# Substitutions in a minibinder against an exonuclease domain-containing protein

The starting design is a helical minibinder of 64 residues, modelled with its second and third helices against an exonuclease domain-containing protein from Uliginosibacterium.

Target sequence: MLQPPPIIDVEASGFGRGSYPIEVGCVLPDGRTYCALIQPIAEWQHWDLSAEAVHGISREALREHGLPPLSVAIRLNTLLKGLTVYTDAWGHDYVWLAALHEAAGVPPAYHLEQLSRITPQIEARQWLEVRDDVERSLQVQRHRASADARVLQMTWMCVMGSAGLSNEG

Starting binder sequence: MSLLDELEALARRRYPKADPEHLEAFIEWGRIEFADDEDNPEEAIARFERWGKIYFSFKPGAAQ

In silico complex, binder last:
């Protein structure tokens, strides 16, 4: 039986200069999830705060409901300690999680790897079709990072199962 | 040499064993993040170095 990989997903204020993490979500191998909005720090305003200031939508909600970066980083470290956690967003999640830990002032206690490194070679279209089926079966709203992480975990499980692949290394 | 060229050179010197995909993403992040920081090069370099230590701690073995 394949073990569900732990997955992390990060939402940001946008792409490009000055982007920063606004939501983090993860799913553990046992199916537990964590999701948190991240309160922007003052130093992030030096990282092109125009995205924060876009009509106040992202910034104001983050101030009201976001947790301090330190609280989020400590929680991630506790949940993910010693694990290699997988991400689908090539390059971006690494930089946004690094920004989180810089703001928090604590080093990460987990490692990251690209989900593609443990995914069999399949056509991108096939992956997307399985992902869409998983989203429908889980009835997931795609606006939450932990829901996106769970979709990725289950998509991986489905792809590995339908391909007849084993845990033989 | 420009600030951005200096940051790229720094990253390649500090992390010669990095996964190439991860190293290029880090360098590209630096190009975007510090595009307008040429009037504060010392702070940019220091932050880039601090950030690199965090970034490469996610996948150890990148440093020389």
């Amino acid at each position: 039986m394949l073990q569900p990989p732990p997955i992390i997903d990060v939402e940001a204020s946008g792409f490009g200069r000055g982007s920063y993490p606004i939501e983090v979500g993860c799913v553990l191998p046992d199916g537990r999830t964590y999701c948190a909005l991240i309160q922007p720090i003052a130093e992030w305003q030096h990282w092109d705060l125009s995205a924060e200031a876009v009509h106040g939508i992202s910034r104001e909600a983050l101030r009201e409901h976001g947790l301090p970066p330190l609280s989020v980083a400590i929680r991630l470290n506790t949940l993910l300690k010693g694990l290699t956690v997988y991400t689908d967003a090539w390059g971006h999640d690494y930089v946004w999680l690094a920004a989180l830990h810089e703001a928090a002032g604590v080093p990460p206690a987990y490692h990251l790897e690209q989900l593609s490194r443990i995914t069999p070679q399949i056509e991108a279209r096939q992956w997307l079709e399985v992902r869409d089926d998983v989203e429908r079966s889980l009835q997931v709203q795609r606006h939450r990072a932990s829901a996106d992480a769970r979709v990725l975990q289950m998509t991986w499980m489905c792809v590995m199962g339908s391909a007849g692949l084993s845990n033989e290394g | 040499m420009s600030l951005l060229d200096e940051l790229e050179a720094l990253a390649r010197r500090r992390y010669p064993k990095a996964d190439p995909e991860h190293l290029e993403a880090f360098i590209e992040w630096g190009r975007i993040e510090f595009a307008d920081d040429e009037d504060n090069p010392e702070e940019a370099i220091a932050r880039f170095e601090r950030w690199g230590k965090i970034y490469f701690s996610f996948k150890p073995g990148a440093a020389q």

Binder helix 3 lays W51, I54, Y55 and F58 along the target helix running through Y94, A98 and E102, and F58 reaches a neighbouring target strand at L112. From helix 2, binder H22 and W29 meet target Y94 and V95. Salt bridges ring this largely nonpolar centre, linking the binder to target R17, E102, E113 and R117.

All structures and all verdicts on binding come from computation, not measurement. Each trial alters the reference, meaning the best design up to that point.

## Trial 1: E21V/P60Y

Is E21V/P60Y predicted to bind less well than the reference? Yes, weaker binding is predicted.

Binder E21, in helix 2, touches target W90, hydrogen-bonds to Q114 and pairs with R117, while loop residue P60 rests against target H111. Valine cannot make those polar bonds, and tyrosine is bulkier and less constraining than proline. The variant cannot be placed reliably, and either substitution could be responsible.

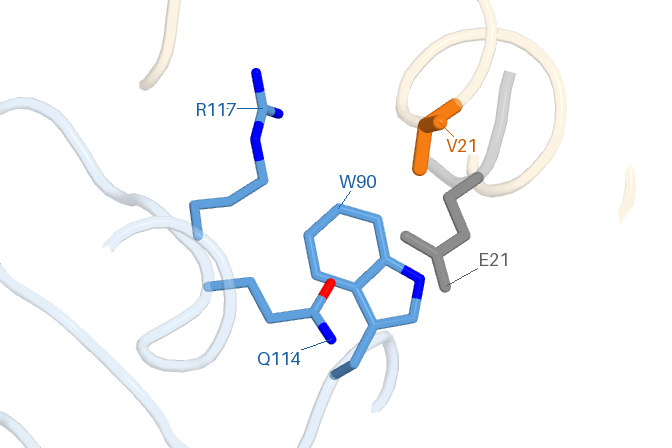
Binder E21V near target W90, Q114 and R117, with the old side chain gray, the new one orange and target residues blue. Dashes in these pictures mark polar contacts in a single prediction; the text goes by what most predictions agree on, which may be fewer bonds.

## Trial 2: D19W/Y55A

Does D19W/Y55A leave predicted binding better or worse? Much worse, by prediction.

Tryptophan removes the charge that pairs binder loop residue D19 with target R117. Alanine removes the helix 3 ring covering target Y94 and V95. Both losses are plausible causes, but no dependable model of the complex emerges. The starting design remains the reference.

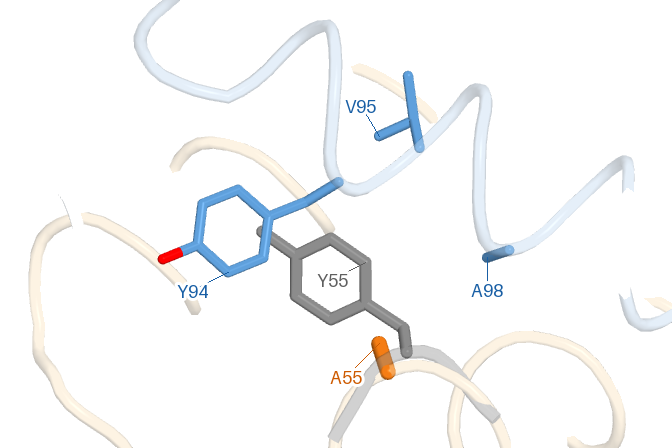
Y55A near target Y94, V95 and A98, with the variant overlaid on the earlier design's pose.

## Trial 3: I32E/D36N

What does I32E/D36N do to predicted affinity? It raises it, and the variant becomes the reference.

At binder position 32, in helix 2, glutamate keeps isoleucine's contacts with target G16 and R17. In the following loop, N36 gives up aspartate's salt bridge and only grazes R17. An acid may suit the arginine's surroundings better than isoleucine does, although this pair cannot establish that.

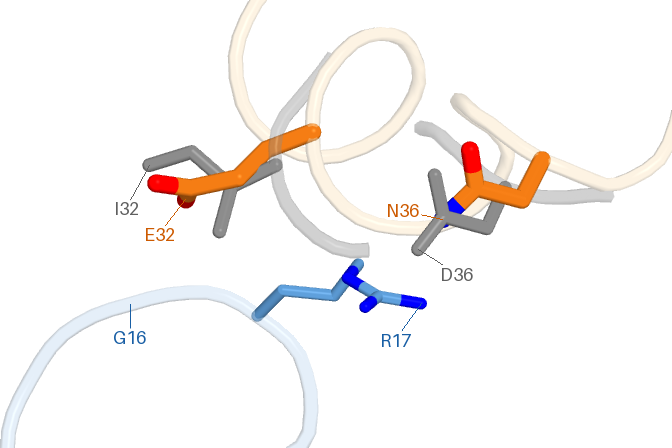
I32E and D36N beside target G16 and R17.

## Trial 4: H22K/I54V

Should H22K/I54V be expected to bind less well than the reference? Yes, much weaker binding is expected.

Binder H22 leans on target Y94, and I54 nestles among target A98, H101, E102 and P108. The substitutions swap a ring for a flexible cation and shorten a central side chain. The variant's placement is too uncertain to show which matters, and neither is kept.

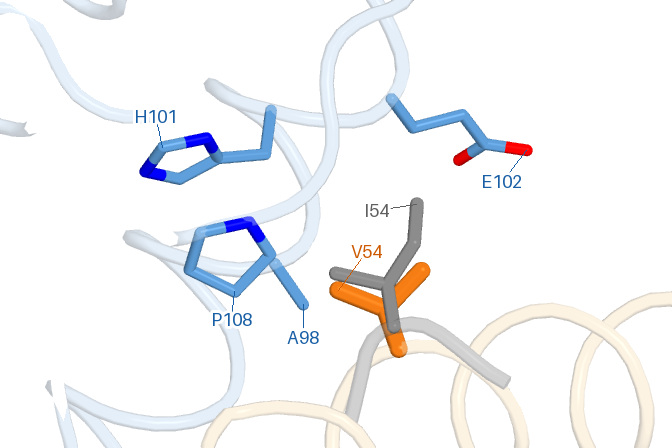
I54V among target A98, H101, E102 and P108.

## Trial 5: I54V

Is modelled binding better or worse with I54V alone? It is predicted to be much worse.

Valine is just one carbon smaller than isoleucine, yet the binder again finds no trustworthy position. That carbon probably helps fill the space between the target helix and P108. I54V is enough to account for the previous result, leaving the effect of H22K unknown.

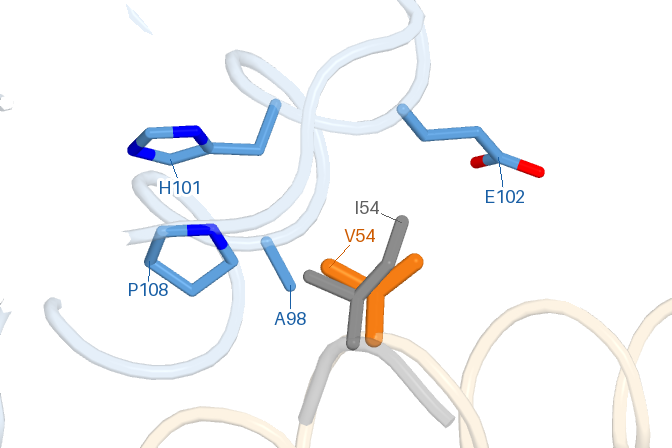
The single substitution I54V, with target A98, H101, E102 and P108.

## Trial 6: D19E/K59F

How does D19E/K59F affect computed affinity? It rises, and both substitutions are carried forward.

Binder K59, just beyond helix 3, touches target Y94 and pairs with E113, but sits near the like charge of R117. Phenylalanine lies against target Y94 and L112 instead. Binder E19 only brushes target R117, where aspartate made a salt bridge. Some contacts slip, including binder W51 with target A99 and binder I54 with target P108, while binder Y55 gains target A98. Added nonpolar contact and relief of repulsion could explain the gain, but K59F is not isolated.

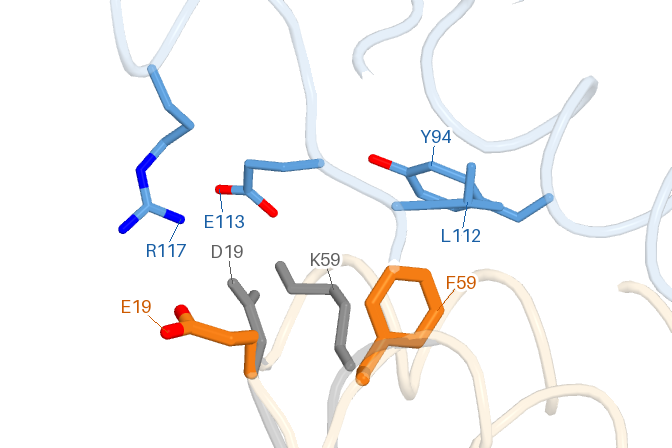
K59F and D19E with target Y94, L112, E113 and R117.

## Trial 7: E32F

Is weaker binding expected from E32F? Yes, it is predicted to be weaker, so glutamate stays.

In the reference, binder E32 touches target R17 and hydrogen-bonds to it through the backbone. Phenylalanine spreads across target F15, G16 and R17 but lacks that bond. Elsewhere, binder H22 leaves target Y94 for E113. Together with trial 3, this suggests that position 32 benefits more from an acid than from hydrophobic bulk.

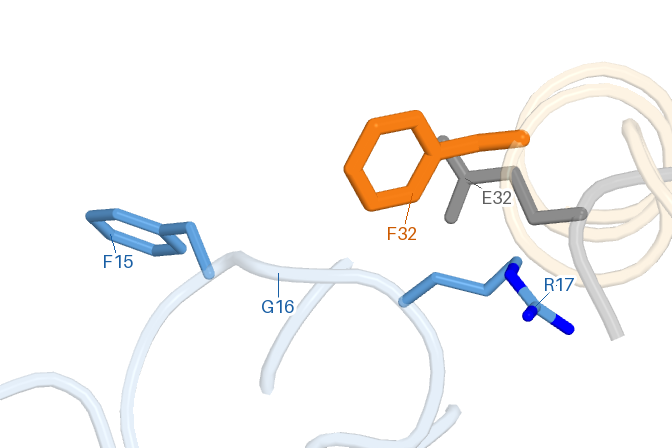
E32F against target F15, G16 and R17.

## Trial 8: Y55G/F59W

Does Y55G/F59W improve modelled binding or worsen it? It worsens it greatly.

Binder Y55 covers target Y94 and A98, whereas glycine scarcely reaches Y94 and tends to destabilize helices. Binder W59 touches target W90 and Y94 and hydrogen-bonds to the backbone of L112, yet the pair is not kept. Both variants lacking the ring at 55 fare very poorly, which suggests it matters, although each carries another substitution.

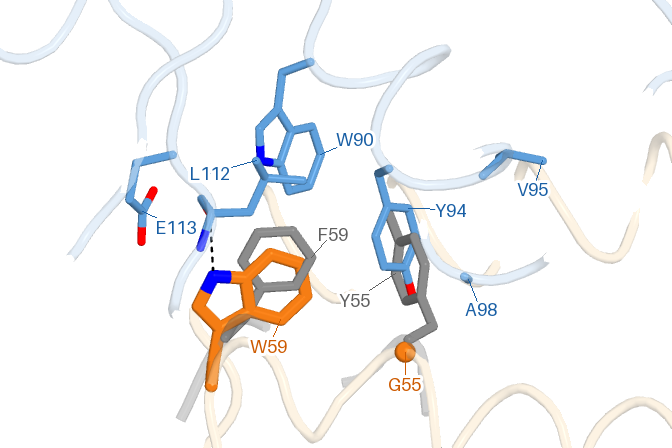
F59W and Y55G with target W90, Y94, V95, A98, L112 and E113.

## Trial 9: E21R

What does E21R do to predicted affinity? It leaves it about unchanged, and the reference stands.

Binder E21 makes only marginal contact with target Q114 in this reference. Arginine hydrogen-bonds to Q114 and pairs with target E113, but also approaches the positive R117. Meanwhile, binder I54 regains target P108 and binder W29 loses target V95. Gains and losses may cancel at an edge that offers both charges.

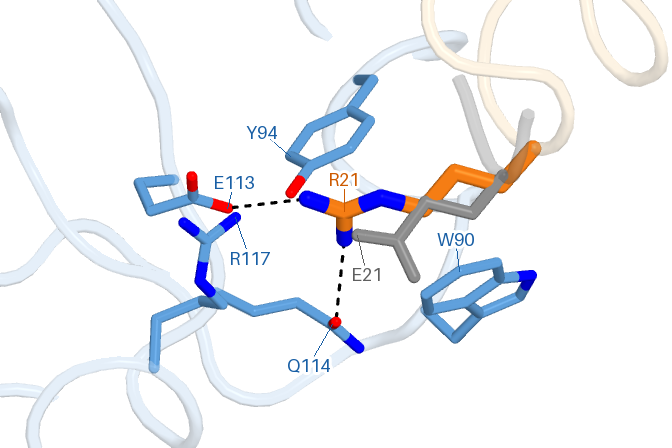
E21R with target W90, Y94, E113, Q114 and R117.

## Trial 10: E33N/R47K

Is E33N/R47K expected to bind less well than the reference? Yes, far less well.

Binder E33, in helix 2, makes a backbone hydrogen bond to target R17, and R47, in helix 3, forms a salt bridge with target E102. Both replacements retain only a faint touch. Lysine keeps the charge but may lack the reach and geometry of arginine. With both links weakened together, the cost cannot be divided between them.

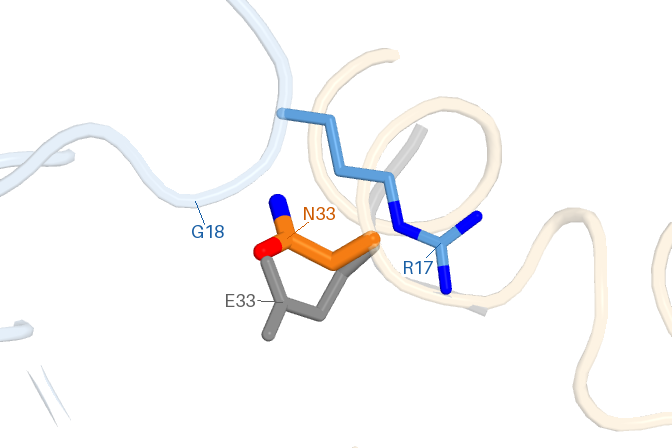
E33N beside target R17 and G18.

## Trial 11: E28N

Is computed binding stronger or weaker with E28N? Stronger, as computed, and the substitution joins the reference.

Neither glutamate nor asparagine at this position in binder helix 2 has a lasting contact with the target. The contacts do not explain the gain, though an indirect effect on charge or helix shape is possible.

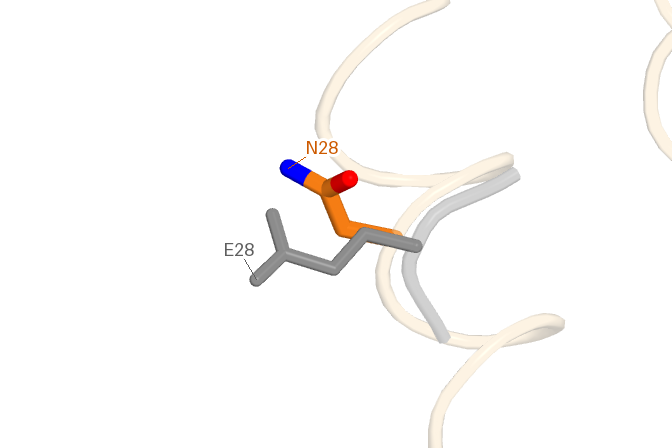
E28N, with no target residue close enough to be drawn.

## Trial 12: D5E/N36D

What happens to modelled affinity with D5E/N36D? It is predicted to stay about the same.

Binder position 5, in helix 1, has no consistent target contact with either acid. Aspartate at 36 restores the salt bridge to target R17, which asparagine hardly reaches. That brings no evident advantage in this pair, and the reference is unchanged.

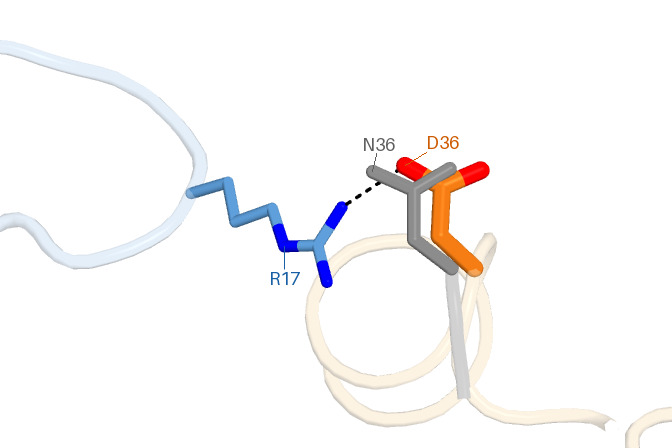
N36D beside target R17.

## Trial 13: N36D

Is N36D alone expected to weaken binding? No, comparable binding is expected, and the reference keeps N36.

The salt bridge to target R17 forms again, so D5E was apparently not masking a benefit. Exposed ion pairs often gain little over contact with water. The result also points indirectly to I32E as the useful substitution in trial 3.

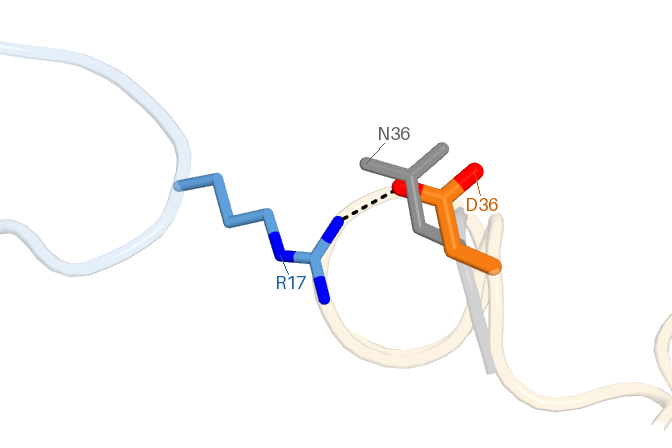
The single substitution N36D, with target R17.

## Trial 14: E33W/W51L/F59Y

Is predicted binding better or worse with E33W/W51L/F59Y? Worse, so none of the substitutions is kept.

Binder W33 lies across target R17, G18 and S19 without the earlier backbone hydrogen bond. Leucine at 51 keeps target A98 and E102 but loses V95, and tyrosine at 59 keeps target Y94 but loses L112. A new salt bridge from binder R50 to target E102 apparently does not compensate. Any of the substitutions could contribute.

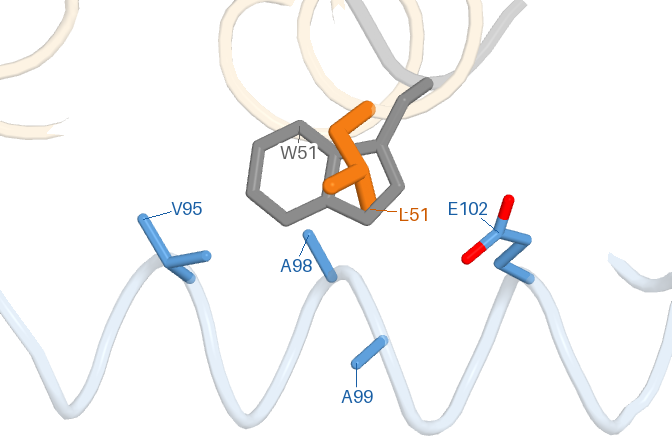
W51L with target V95, A98, A99 and E102.

## Trial 15: W29V/N36Y/R47K

What does W29V/N36Y/R47K do to predicted affinity? It lowers it sharply.

Valine shrinks the binder side chain covering target V95, tyrosine adds bulk near target R17, and lysine replaces the arginine paired with target E102. No reliable arrangement is found, so the new contacts are unknown. R47K now appears in two very poor variants, which casts suspicion on it without isolating it.

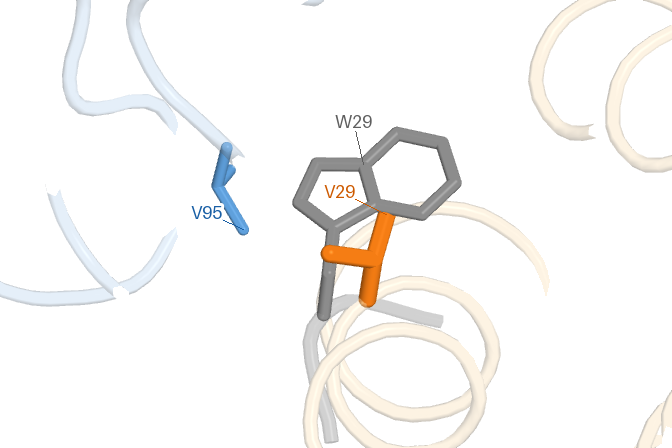
W29V beside target V95.

## Trial 16: E19W/F58V

Is E19W/F58V predicted to bind less well than the reference? Yes, a large loss is expected.

Binder E19 merely skims target R117. F58, however, sits among target L97, A98, P108, Y110 and L112, and its backbone hydrogen-bonds to that of L112. Valine would probably leave this pocket underfilled. The model cannot settle on a placement, though, and tryptophan at 19 also featured in the poor result of trial 2, so both remain suspects.

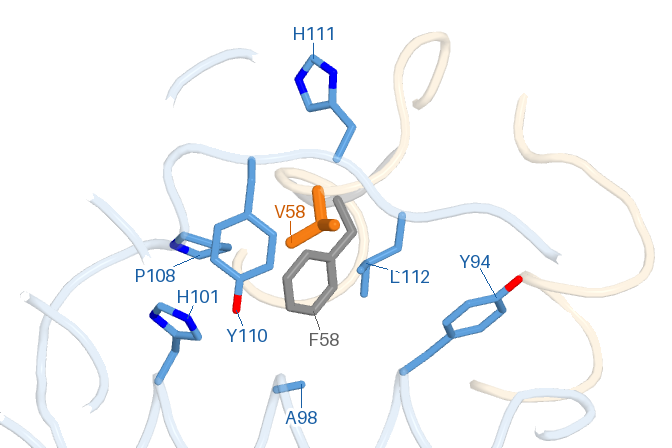
F58V overlaid on the earlier design's pose, with target Y94, A98, H101, P108, Y110, H111 and L112.

## Trial 17: N36D/W51I/S57A

Does N36D/W51I/S57A leave modelled binding better or worse? Better, by prediction, and all three enter the reference.

Binder D36 lies against target R17 and pairs with it, and binder E32 gains contact with target G16 and R17. In helix 3, I51 keeps target A98 and E102 while releasing V95. A57 lightly touches target P108, Y110 and H111, where serine rested on P108.

Because N36D alone made little difference, positions 51 and 57 are likelier sources of the gain, perhaps through alanine's preference for helices. Leucine at 51 made similar contacts in a poorer variant, so a smaller side chain there does not guarantee a gain.

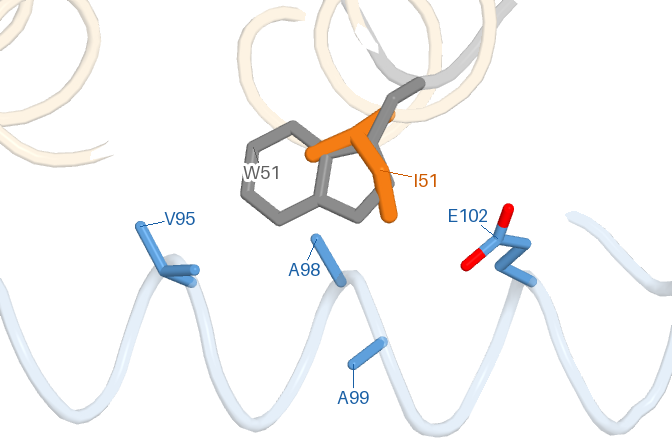
W51I with target V95, A98, A99 and E102.

## Trial 18: E21L/I51H

What is the effect of E21L/I51H on computed affinity? It falls, and the reference stands.

Binder E21, which pairs with target R117 in this reference, becomes a leucine resting on target Q114. Histidine at 51 touches target A98 and A99 and hydrogen-bonds to E102, while binder R47 loses its salt bridge to that glutamate. Histidine may compete with the arginine, but the lost charge at 21 could matter too.

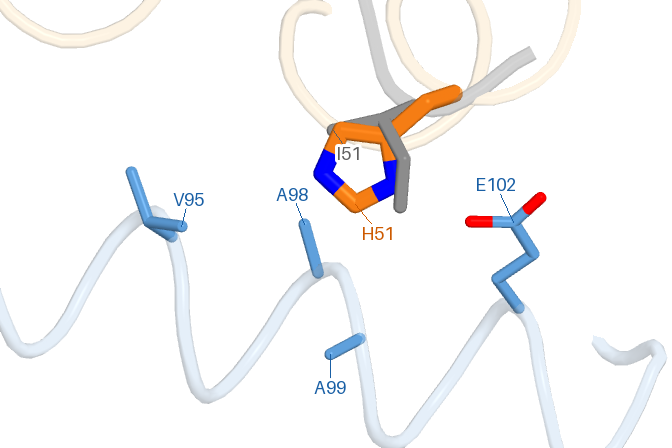
I51H with target V95, A98, A99 and E102.

## Trial 19: D37Y/R50H/P60N

Is D37Y/R50H/P60N expected to bind less well than the reference? Yes, weaker binding is predicted.

Tyrosine removes the salt bridge from binder loop residue D37 to target R17. Histidine at 50 still touches target E102 but no longer forms an ion pair. Binder N60 keeps contact with target H111 and adds a hydrogen bond. The lost charge pairs plausibly outweigh that addition, though no substitution is tested alone.

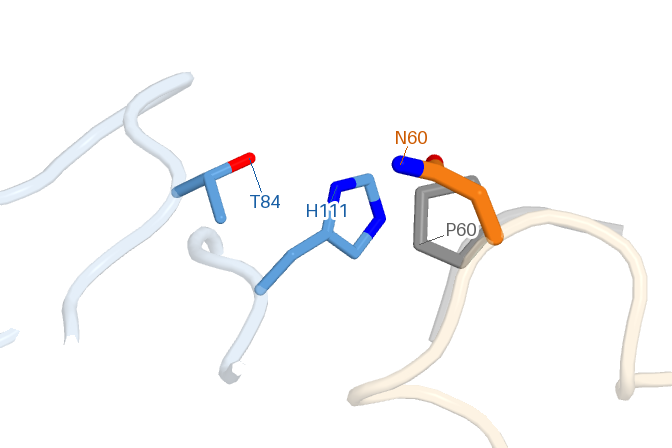
P60N with target T84 and H111.

## What this target wants from a binder

The best design overall comes from trial 17. It carries D19E, E28N, I32E, W51I, S57A and K59F, with position 36 back to aspartate. It is predicted to bind far better than the start, and its interface is modelled with confidence.

Final binder sequence: MSLLDELEALARRRYPKAEPEHLEAFINWGREEFADDEDNPEEAIARFERIGKIYFAFFPGAAQ

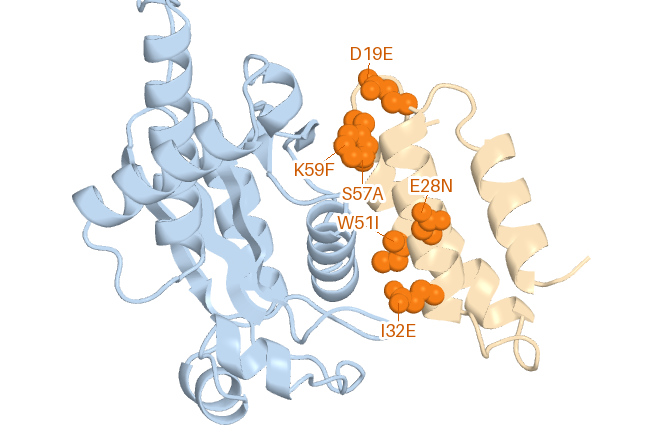
The final complex, with the target pale blue, the binder pale orange and side chains that differ from the start as orange spheres.

The predictions favor a well-filled nonpolar centre. The clearest requirement is binder I54, against target A98, H101, E102 and P108, where even valine costs heavily. Evidence from combined substitutions supports aromatic rings at binder 55 over target Y94 and V95, at 58 in the pocket by L112, at 59 against Y94 and L112, and at 29 over V95. Position 51 can do without tryptophan, carrying isoleucine in the best design.

Around the rim, they favor complementary charges: binder E32 and D37 near target R17, E33 bonded to the same target loop, and binder R47 and R50 facing target E102. Not every salt bridge counts, since binder 36 does about equally with aspartate or asparagine, and 21 with glutamate or arginine. Asparagine at binder 28 is favored for reasons the contacts do not reveal.

The predictions argue against shrinking binder 54, 55 or 58 and against phenylalanine at 32. Less firmly, they discourage lysine at 47 and large aromatics in place of the binder's acids at 19, 33 and 37.